# Designing a minibinder for SdhE

The target is the FAD assembly factor SdhE from Acetobacter.

Target sequence: MQDNFTASSPSSSSSASGVAEDNLAARRRRLKFRANHRGTFETDILIGGFVEANADTMTAEELTDMENILEMPDPELTDWLFGRLPLPEEKATPMLRRMVEDSRIRRGG

Starting binder: QSLNFSDRERLRQLAIGFANALKYYYELLKLIRERGGKASPEDRELIREIRERLEYYARAMYEILNQ

In silico complex, binder last:
């Protein structure tokens, strides 16, 4: 399997930059699909809405953070996003903090 | 047997999910066609994920309707 930065660069250097951009675009498409099809209406709205609004401007580092967040169990994520439990510092990443704050603002509306 | 409120709401949510996943599928196929019909490895994996999700939605709806 090809990485974002290595697997497509076997020969001339000019092909590597186009593949890296295509890889990021494909990662954003997959992220949007996964975020919007988690299995419940509430999680699809909260997580899917956040990803749809932000995925196209995420850096590669931010995409990795978000991809890891989507591997977390939905009950834990929803407890934090609905404000039922505080976000533990040991689990907090920059992207997860953004998601929790965004959810808090949107619940206010 | 007639469907209760909970089953009707679950069917509605599954149908919405199915329609949304199908929209993603058609948009992805359109993009691939615009690129000459070659799907990247990442897009081929996404195709599989979408197909699996559509299958899940269809199966879940079928099971409710045939309970």

All structures and binding outcomes here are computed predictions, and none has been measured.

## Round 1: D43Q and R53K

Problem: Choose one label for the predicted effect of the binder swaps D43Q and R53K: beneficial, detrimental or neutral.

Solution: Strongly detrimental. On the starting binder's second helix, D43 forms a salt bridge with target R29, while R53 rests against target F33 and H37 and hydrogen-bonds to the H37 backbone. The variant cannot be placed reliably on the target. Removing the negative charge facing R29 may contribute, but neither swap is tested alone here. The start remains the running best.

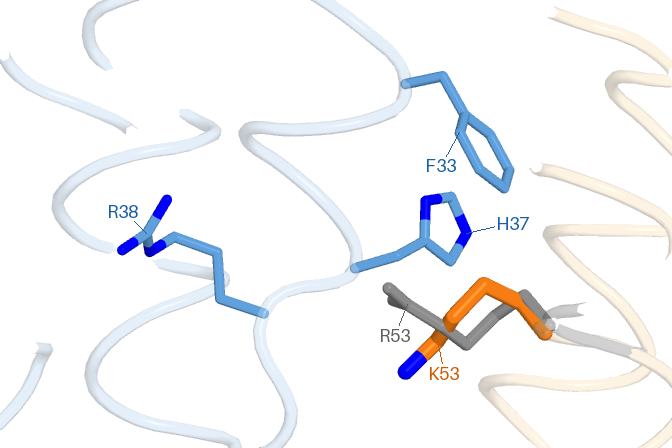
R53K is laid onto the earlier pose near target F33, H37 and R38, with the old side chain gray, the new one orange and target residues blue. Only one of the repeated predictions is pictured each time, with dashes for its possible hydrogen bonds; only those that persist from model to model count as bonds in the text.

## Round 2: L46F

Problem: What consequence does L46F have for predicted binding?

Solution: It is predicted to become stronger. On the second helix, phenylalanine lies against target R29, R30 and F33, as leucine did. The binder shifts, however: its N20 now touches target H37, and its Y57 hydrogen-bonds to that histidine. Meanwhile, binder Y24 loses contact with target H37 and its hydrogen bond to target E52, and binder E42 leaves target A26. The benefit may come from this repositioning as much as from the ring itself. L46F is carried forward.

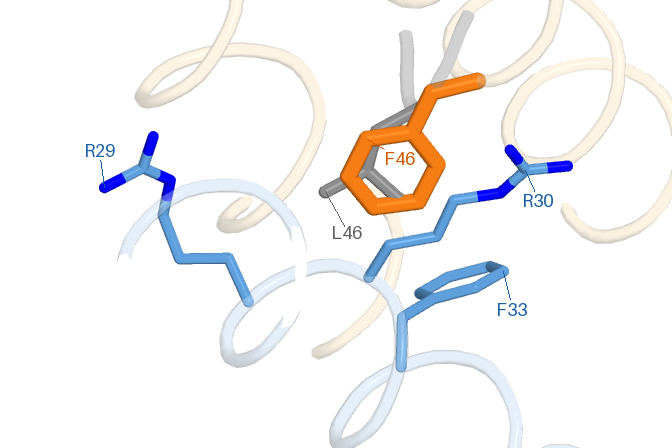
L46F is shown beside target R29, R30 and F33.

## Round 3: L28E and E42L

Problem: Is modelled binding gained or reduced with L28E and E42L?

Solution: Gained, in the model. Neither old side chain has a steady partner in the running best. Now E28, on the first helix, forms a salt bridge with target R29, and L42, on the second, sits against target A26. An acid suits arginine and a nonpolar side chain suits alanine, so either could help. Both swaps are kept.

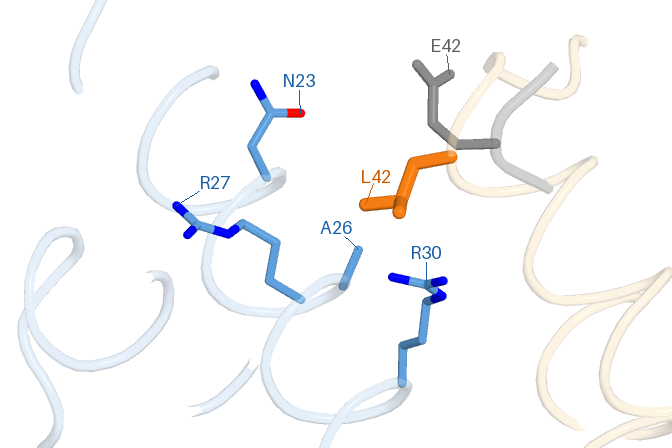
E42L appears with target N23, A26, R27 and R30.

## Round 4: N20H and R53Q

Problem: Is N20H with R53Q an upgrade over the running best for predicted binding?

Solution: No, it is predicted to be a sideways move. Histidine at binder position 20, on the first helix, touches and hydrogen-bonds to target H37 just as asparagine does. Binder Q53 stays against target F33 and H37 but lacks arginine's hydrogen bond to the H37 backbone. The preserved packing may explain why little changes. Neither swap is kept.

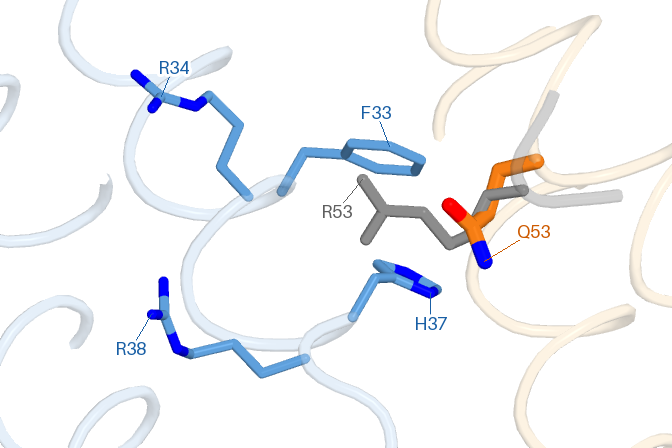
R53Q is shown with target F33, R34, H37 and R38.

## Round 5: D43E

Problem: Is the computed effect of D43E beneficial, detrimental or neutral?

Solution: Neutral. By this stage, binder D43 has no steady contact with the target. Glutamate carries the same charge one carbon farther out, yet only grazes target A26 and R29, which is apparently too little to matter. The running best keeps D43.

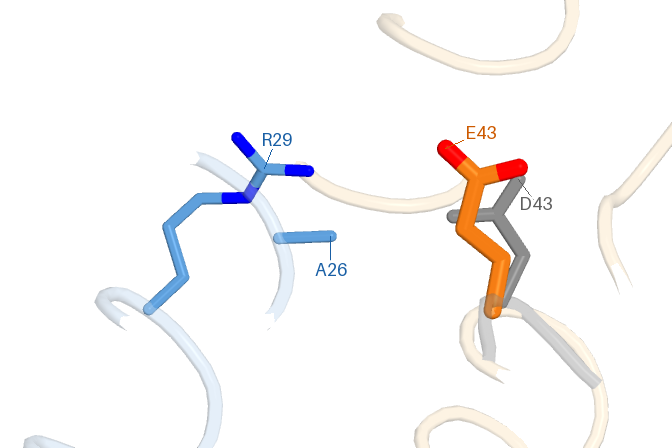
D43E is shown near target A26 and R29, with the old binder laid onto the new pose.

## Round 6: D43E and R53K

Problem: What happens to predicted binding when D43E comes with R53K?

Solution: It is expected to strengthen. Binder E43 now forms a salt bridge with target R29, and the positive charge of binder R35 is no longer close to that arginine. Binder K53 preserves the packing against target F33 and H37 and the hydrogen bond to the H37 backbone. Since D43E alone is neutral, lysine makes the difference in this setting, perhaps by letting the helix settle so that E43 reaches its partner. Both swaps are carried forward.

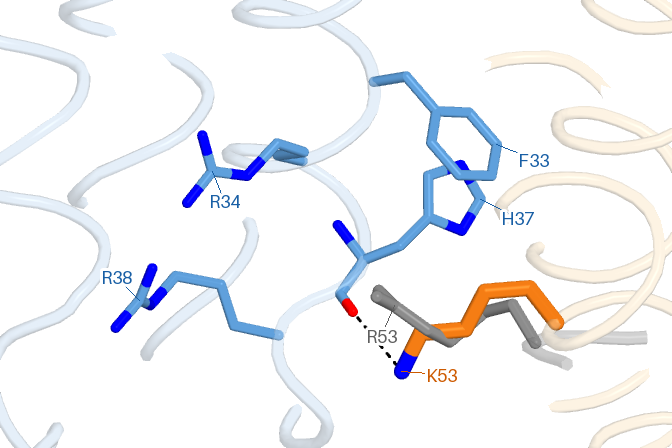
R53K appears beside target F33, R34, H37 and R38.

## Round 7: E28A

Problem: Is predicted binding gained or reduced with E28A?

Solution: Sharply reduced, by prediction. Alanine cannot replace the salt bridge from binder E28 to target R29, and no dependable binding arrangement emerges. This single swap suggests that the design relies on the acid at position 28, even with E43 available. E28 stays.

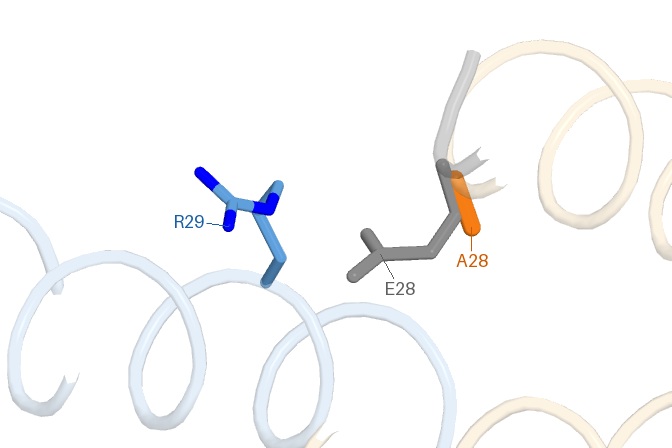
E28A is shown with target R29.

## Round 8: Q13E and L31I

Problem: Do Q13E and L31I upgrade the modelled binding of the running best?

Solution: No, the model shows a sideways move. Both lie on the first helix. Binder Q13 rests against target F41, whereas E13 only brushes it here. Binder I31 maintains leucine's contact with target R29, as is reasonable for a nonpolar side chain of the same size. Neither swap is adopted.

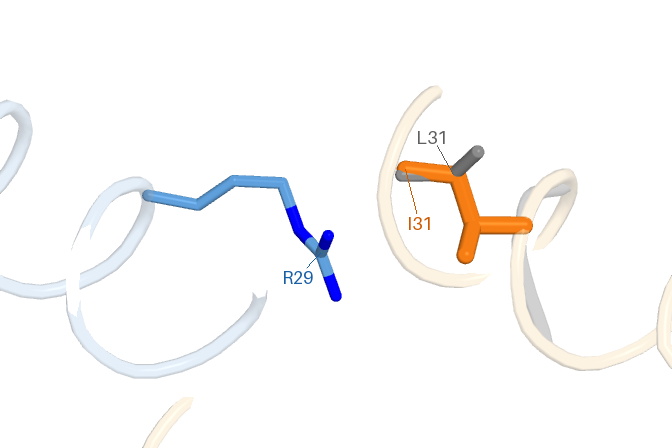
L31I is shown beside target R29, with the old binder laid onto the new pose.

## Round 9: R35Y

Problem: Which label fits the prediction for R35Y: beneficial, detrimental or neutral?

Solution: Detrimental, by a wide margin. Binder R35, on the first helix, makes only glancing contact with target D22, yet with tyrosine the binder's placement becomes uncertain. The swap trades a flexible, positive side chain for a neutral ring, but so faint a contact does not explain so large a loss. R35 stays.

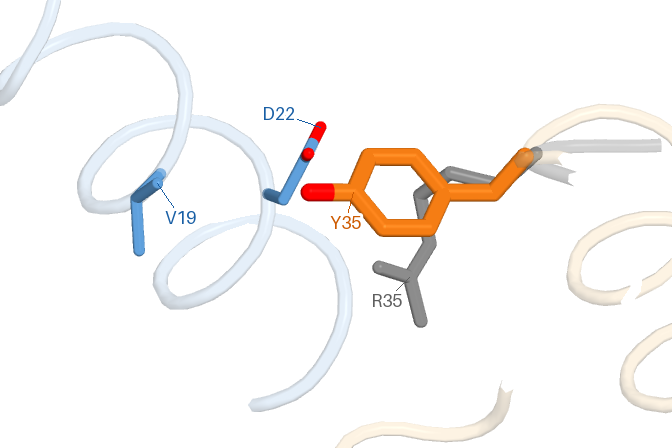
R35Y appears with target V19 and D22.

## Round 10: N20Q and L31S

Problem: What consequence do N20Q and L31S have for computed binding?

Solution: It is computed to be much weaker. Binder N20 touches and hydrogen-bonds to target H37, which Q20 hardly meets. Binder S31 loses leucine's hold on target R29. The binder shifts, bringing its Y24 against R29, pulling its L42 off target A26 and R27, and breaking the salt bridge between its E43 and R29. Extra length at position 20, lost nonpolar bulk at 31, or both may be responsible. Both swaps are dropped.

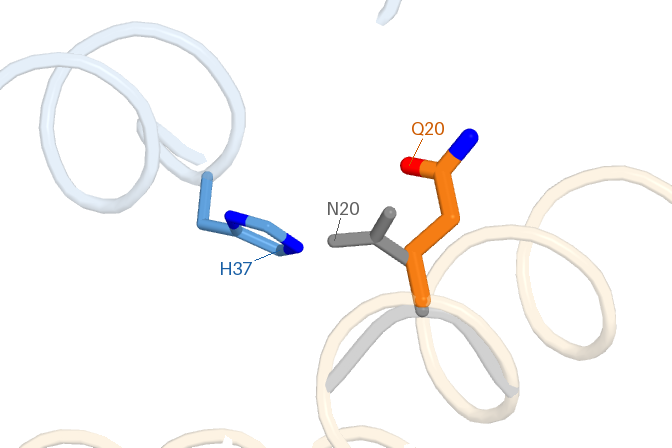
N20Q is shown near target H37, with the old binder laid onto the new pose.

## Round 11: Q13R and Y24F

Problem: Is expected binding gained or reduced with Q13R and Y24F?

Solution: Neither; the prediction is about the same. Binder R13 lies against target F41 as glutamine does. Farther along the first helix, F24 keeps tyrosine's contacts with target K32 and F33 but has no hydroxyl to hydrogen-bond to target E52. This suggests that the ring matters more than the hydroxyl, although the swaps could offset each other. The running best is unchanged.

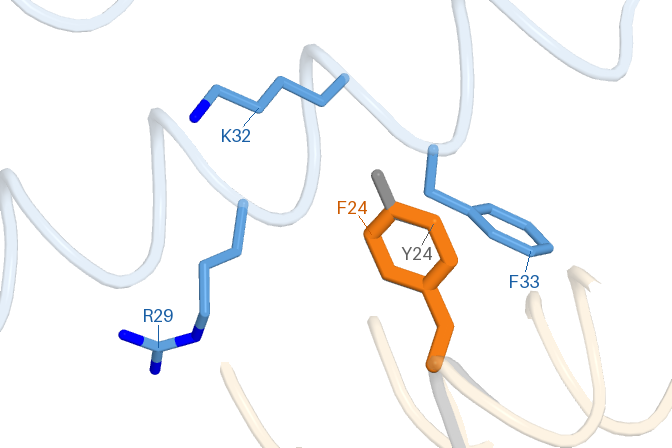
Y24F is shown with target R29, K32 and F33, with the old binder laid onto the new pose.

## Round 12: E28G and L31R

Problem: Is E28G with L31R a predicted upgrade over the running best?

Solution: No, it is a steep predicted downgrade. Binder E28 and L31 both engage target R29, through a salt bridge and packing respectively, and the variant finds no trustworthy placement. Glycine removes the acid and tends to loosen helices, while arginine could repel R29. Any of these effects may contribute. Neither swap is kept.

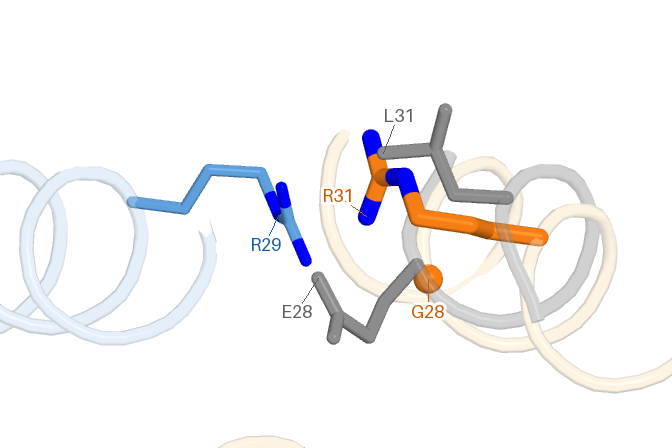
L31R and E28G are laid onto the earlier pose beside target R29.

## Round 13: E49R

Problem: Choose a label for the modelled effect of E49R: beneficial, detrimental or neutral.

Solution: Highly detrimental. Binder E49, on the second helix, forms a salt bridge with target R30. Arginine instead pairs with target E71 and presses against the like-charged target R34. As the binder shifts, its Y24 meets target R29 and its E28 pairs with R30, but its L31 leaves R29 and its L42 leaves target A26 and R27. The new salt bridges apparently cannot make up for the repulsion and lost packing. E49 stays.

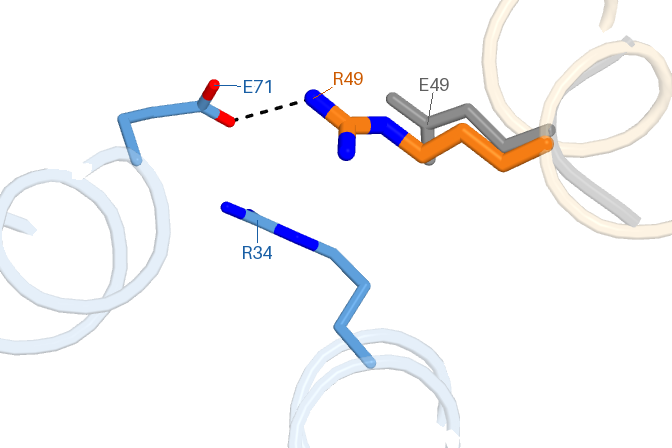
E49R is shown with target R34 and E71, with the old binder laid onto the new pose.

## Round 14: Y24F and F46N

Problem: How do Y24F and F46N affect predicted binding?

Solution: The prediction is essentially unchanged. Binder F24 again holds target K32 and F33 without the bond to target E52. Binder N46 trades packing against target R29, R30 and F33 for a hydrogen bond to the backbone of target A26. Elsewhere, binder R35 gains a salt bridge with target D22, and binder E49 switches from target R30 to R34. These polar contacts may compensate for the missing ring. The running best keeps Y24 and F46.

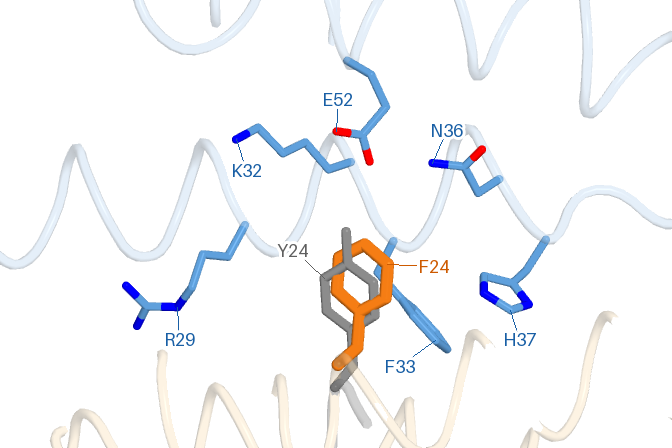
Y24F appears among target R29, K32, F33, N36, H37 and E52.

## Round 15: Q13E and N20S

Problem: Is computed binding gained or reduced with Q13E and N20S?

Solution: Gained, according to the computation. Where binder Q13 touches target F41, E13 lies against both T40 and F41 and hydrogen-bonds to the F41 backbone. Binder S20 keeps asparagine's packing and hydrogen bond with target H37. That histidine gains a backbone hydrogen bond from binder A21 and contact with binder Y24, while losing its bond to binder Y57. The smaller serine may let the first helix sit closer, which could explain why E13 engages more than in round 8, but neither swap is tested alone. Both are carried forward.

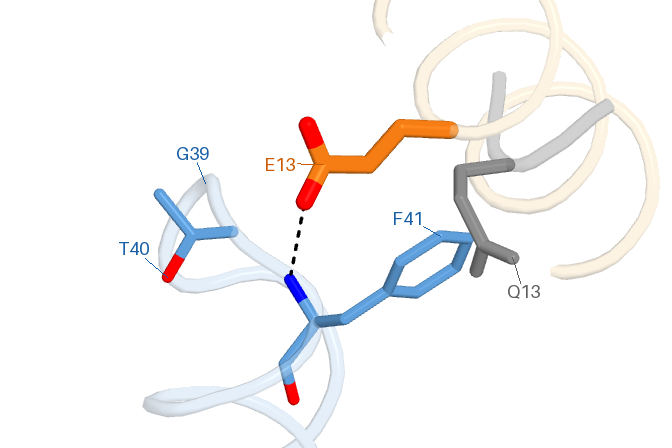
Q13E is shown beside target G39, T40 and F41.

## Round 16: G17S and L31I

Problem: Is G17S with L31I an upgrade for expected binding?

Solution: No, a sideways move is expected. On the first helix, S17 only skims target H37, as glycine does, and I31 again stands in for leucine against target R29. Binder R10 loses its hydrogen bond to the backbone of target G39, and binder E13 loses its contact with target T40 and its bond to the F41 backbone. The contacts do not explain why these losses cost so little. Neither swap is kept.

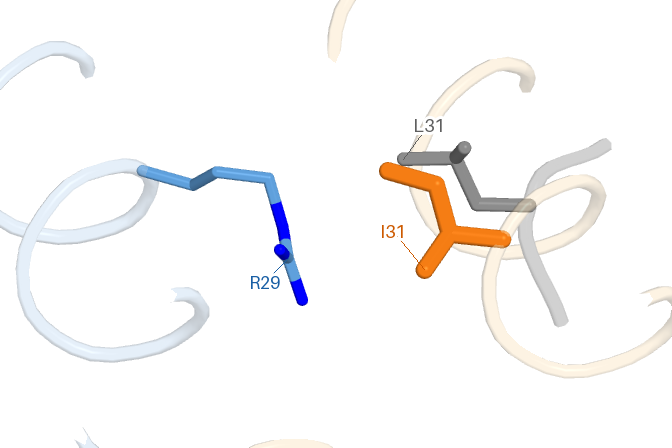
L31I appears next to target R29.

## Round 17: I16M

Problem: Is I16M predicted to be beneficial, detrimental or neutral?

Solution: Neutral. Binder I16, on the first helix, rests against target F41, and methionine does the same. The aromatic ring seems to accept either a branched or a flexible nonpolar neighbor. The running best keeps I16.

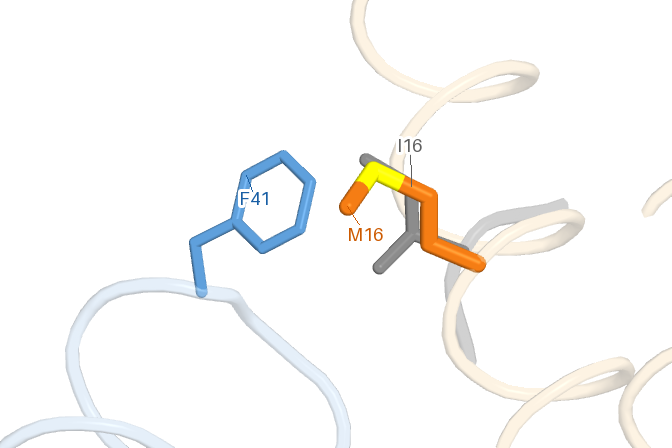
I16M is shown with target F41.

## What this target wants from a binder

The overall best is the design from round 15, which is predicted to bind far better than the start and has a confidently modelled interface. It carries Q13E, N20S, L28E, E42L, D43E, L46F and R53K.

Final binder: QSLNFSDRERLRELAIGFASALKYYYEELKLIRERGGKASPLEREFIREIREKLEYYARAMYEILNQ

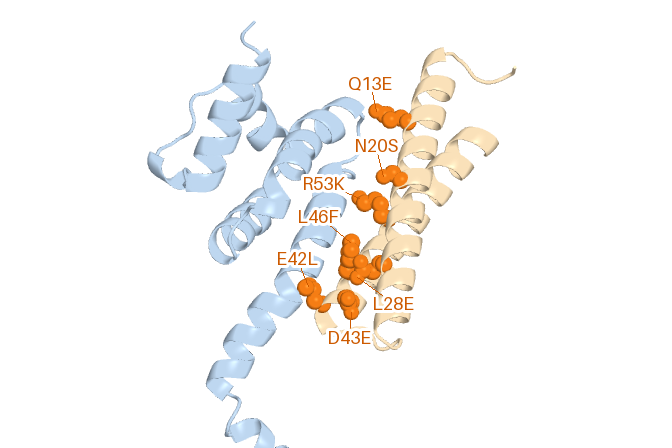
The whole final complex is shown with the target pale blue, the binder pale orange and the side chains that differ from the start as orange spheres.

The predictions favor acids facing the target's arginine-rich helix: binder E28 and E43 for target R29, and binder E49 for target R30. They also favor nonpolar packing alongside, with leucine or isoleucine at binder position 31 against R29, and leucine at 42 against target A26 and R27.

Target F33 is surrounded by binder A21, Y24, F46, I50 and K53. Either tyrosine or phenylalanine appears to serve at position 24. At 46, phenylalanine is preferred to leucine, though asparagine is tolerated together with Y24F.

At the target's loop, the favored design offers H37 a small hydrogen-bonding side chain, binder S20, supported by K53 and Y57. Binder R10, E13 and a nonpolar residue at 16 cover target G39 through F41, where some variation is tolerated.

The predictions argue against removing the binder's acid at 28, reversing the charge at 49, or placing tyrosine at 35. They also disfavor D43Q with R53K, N20Q with L31S, and E28G with L31R, although the blame within each pair remains uncertain.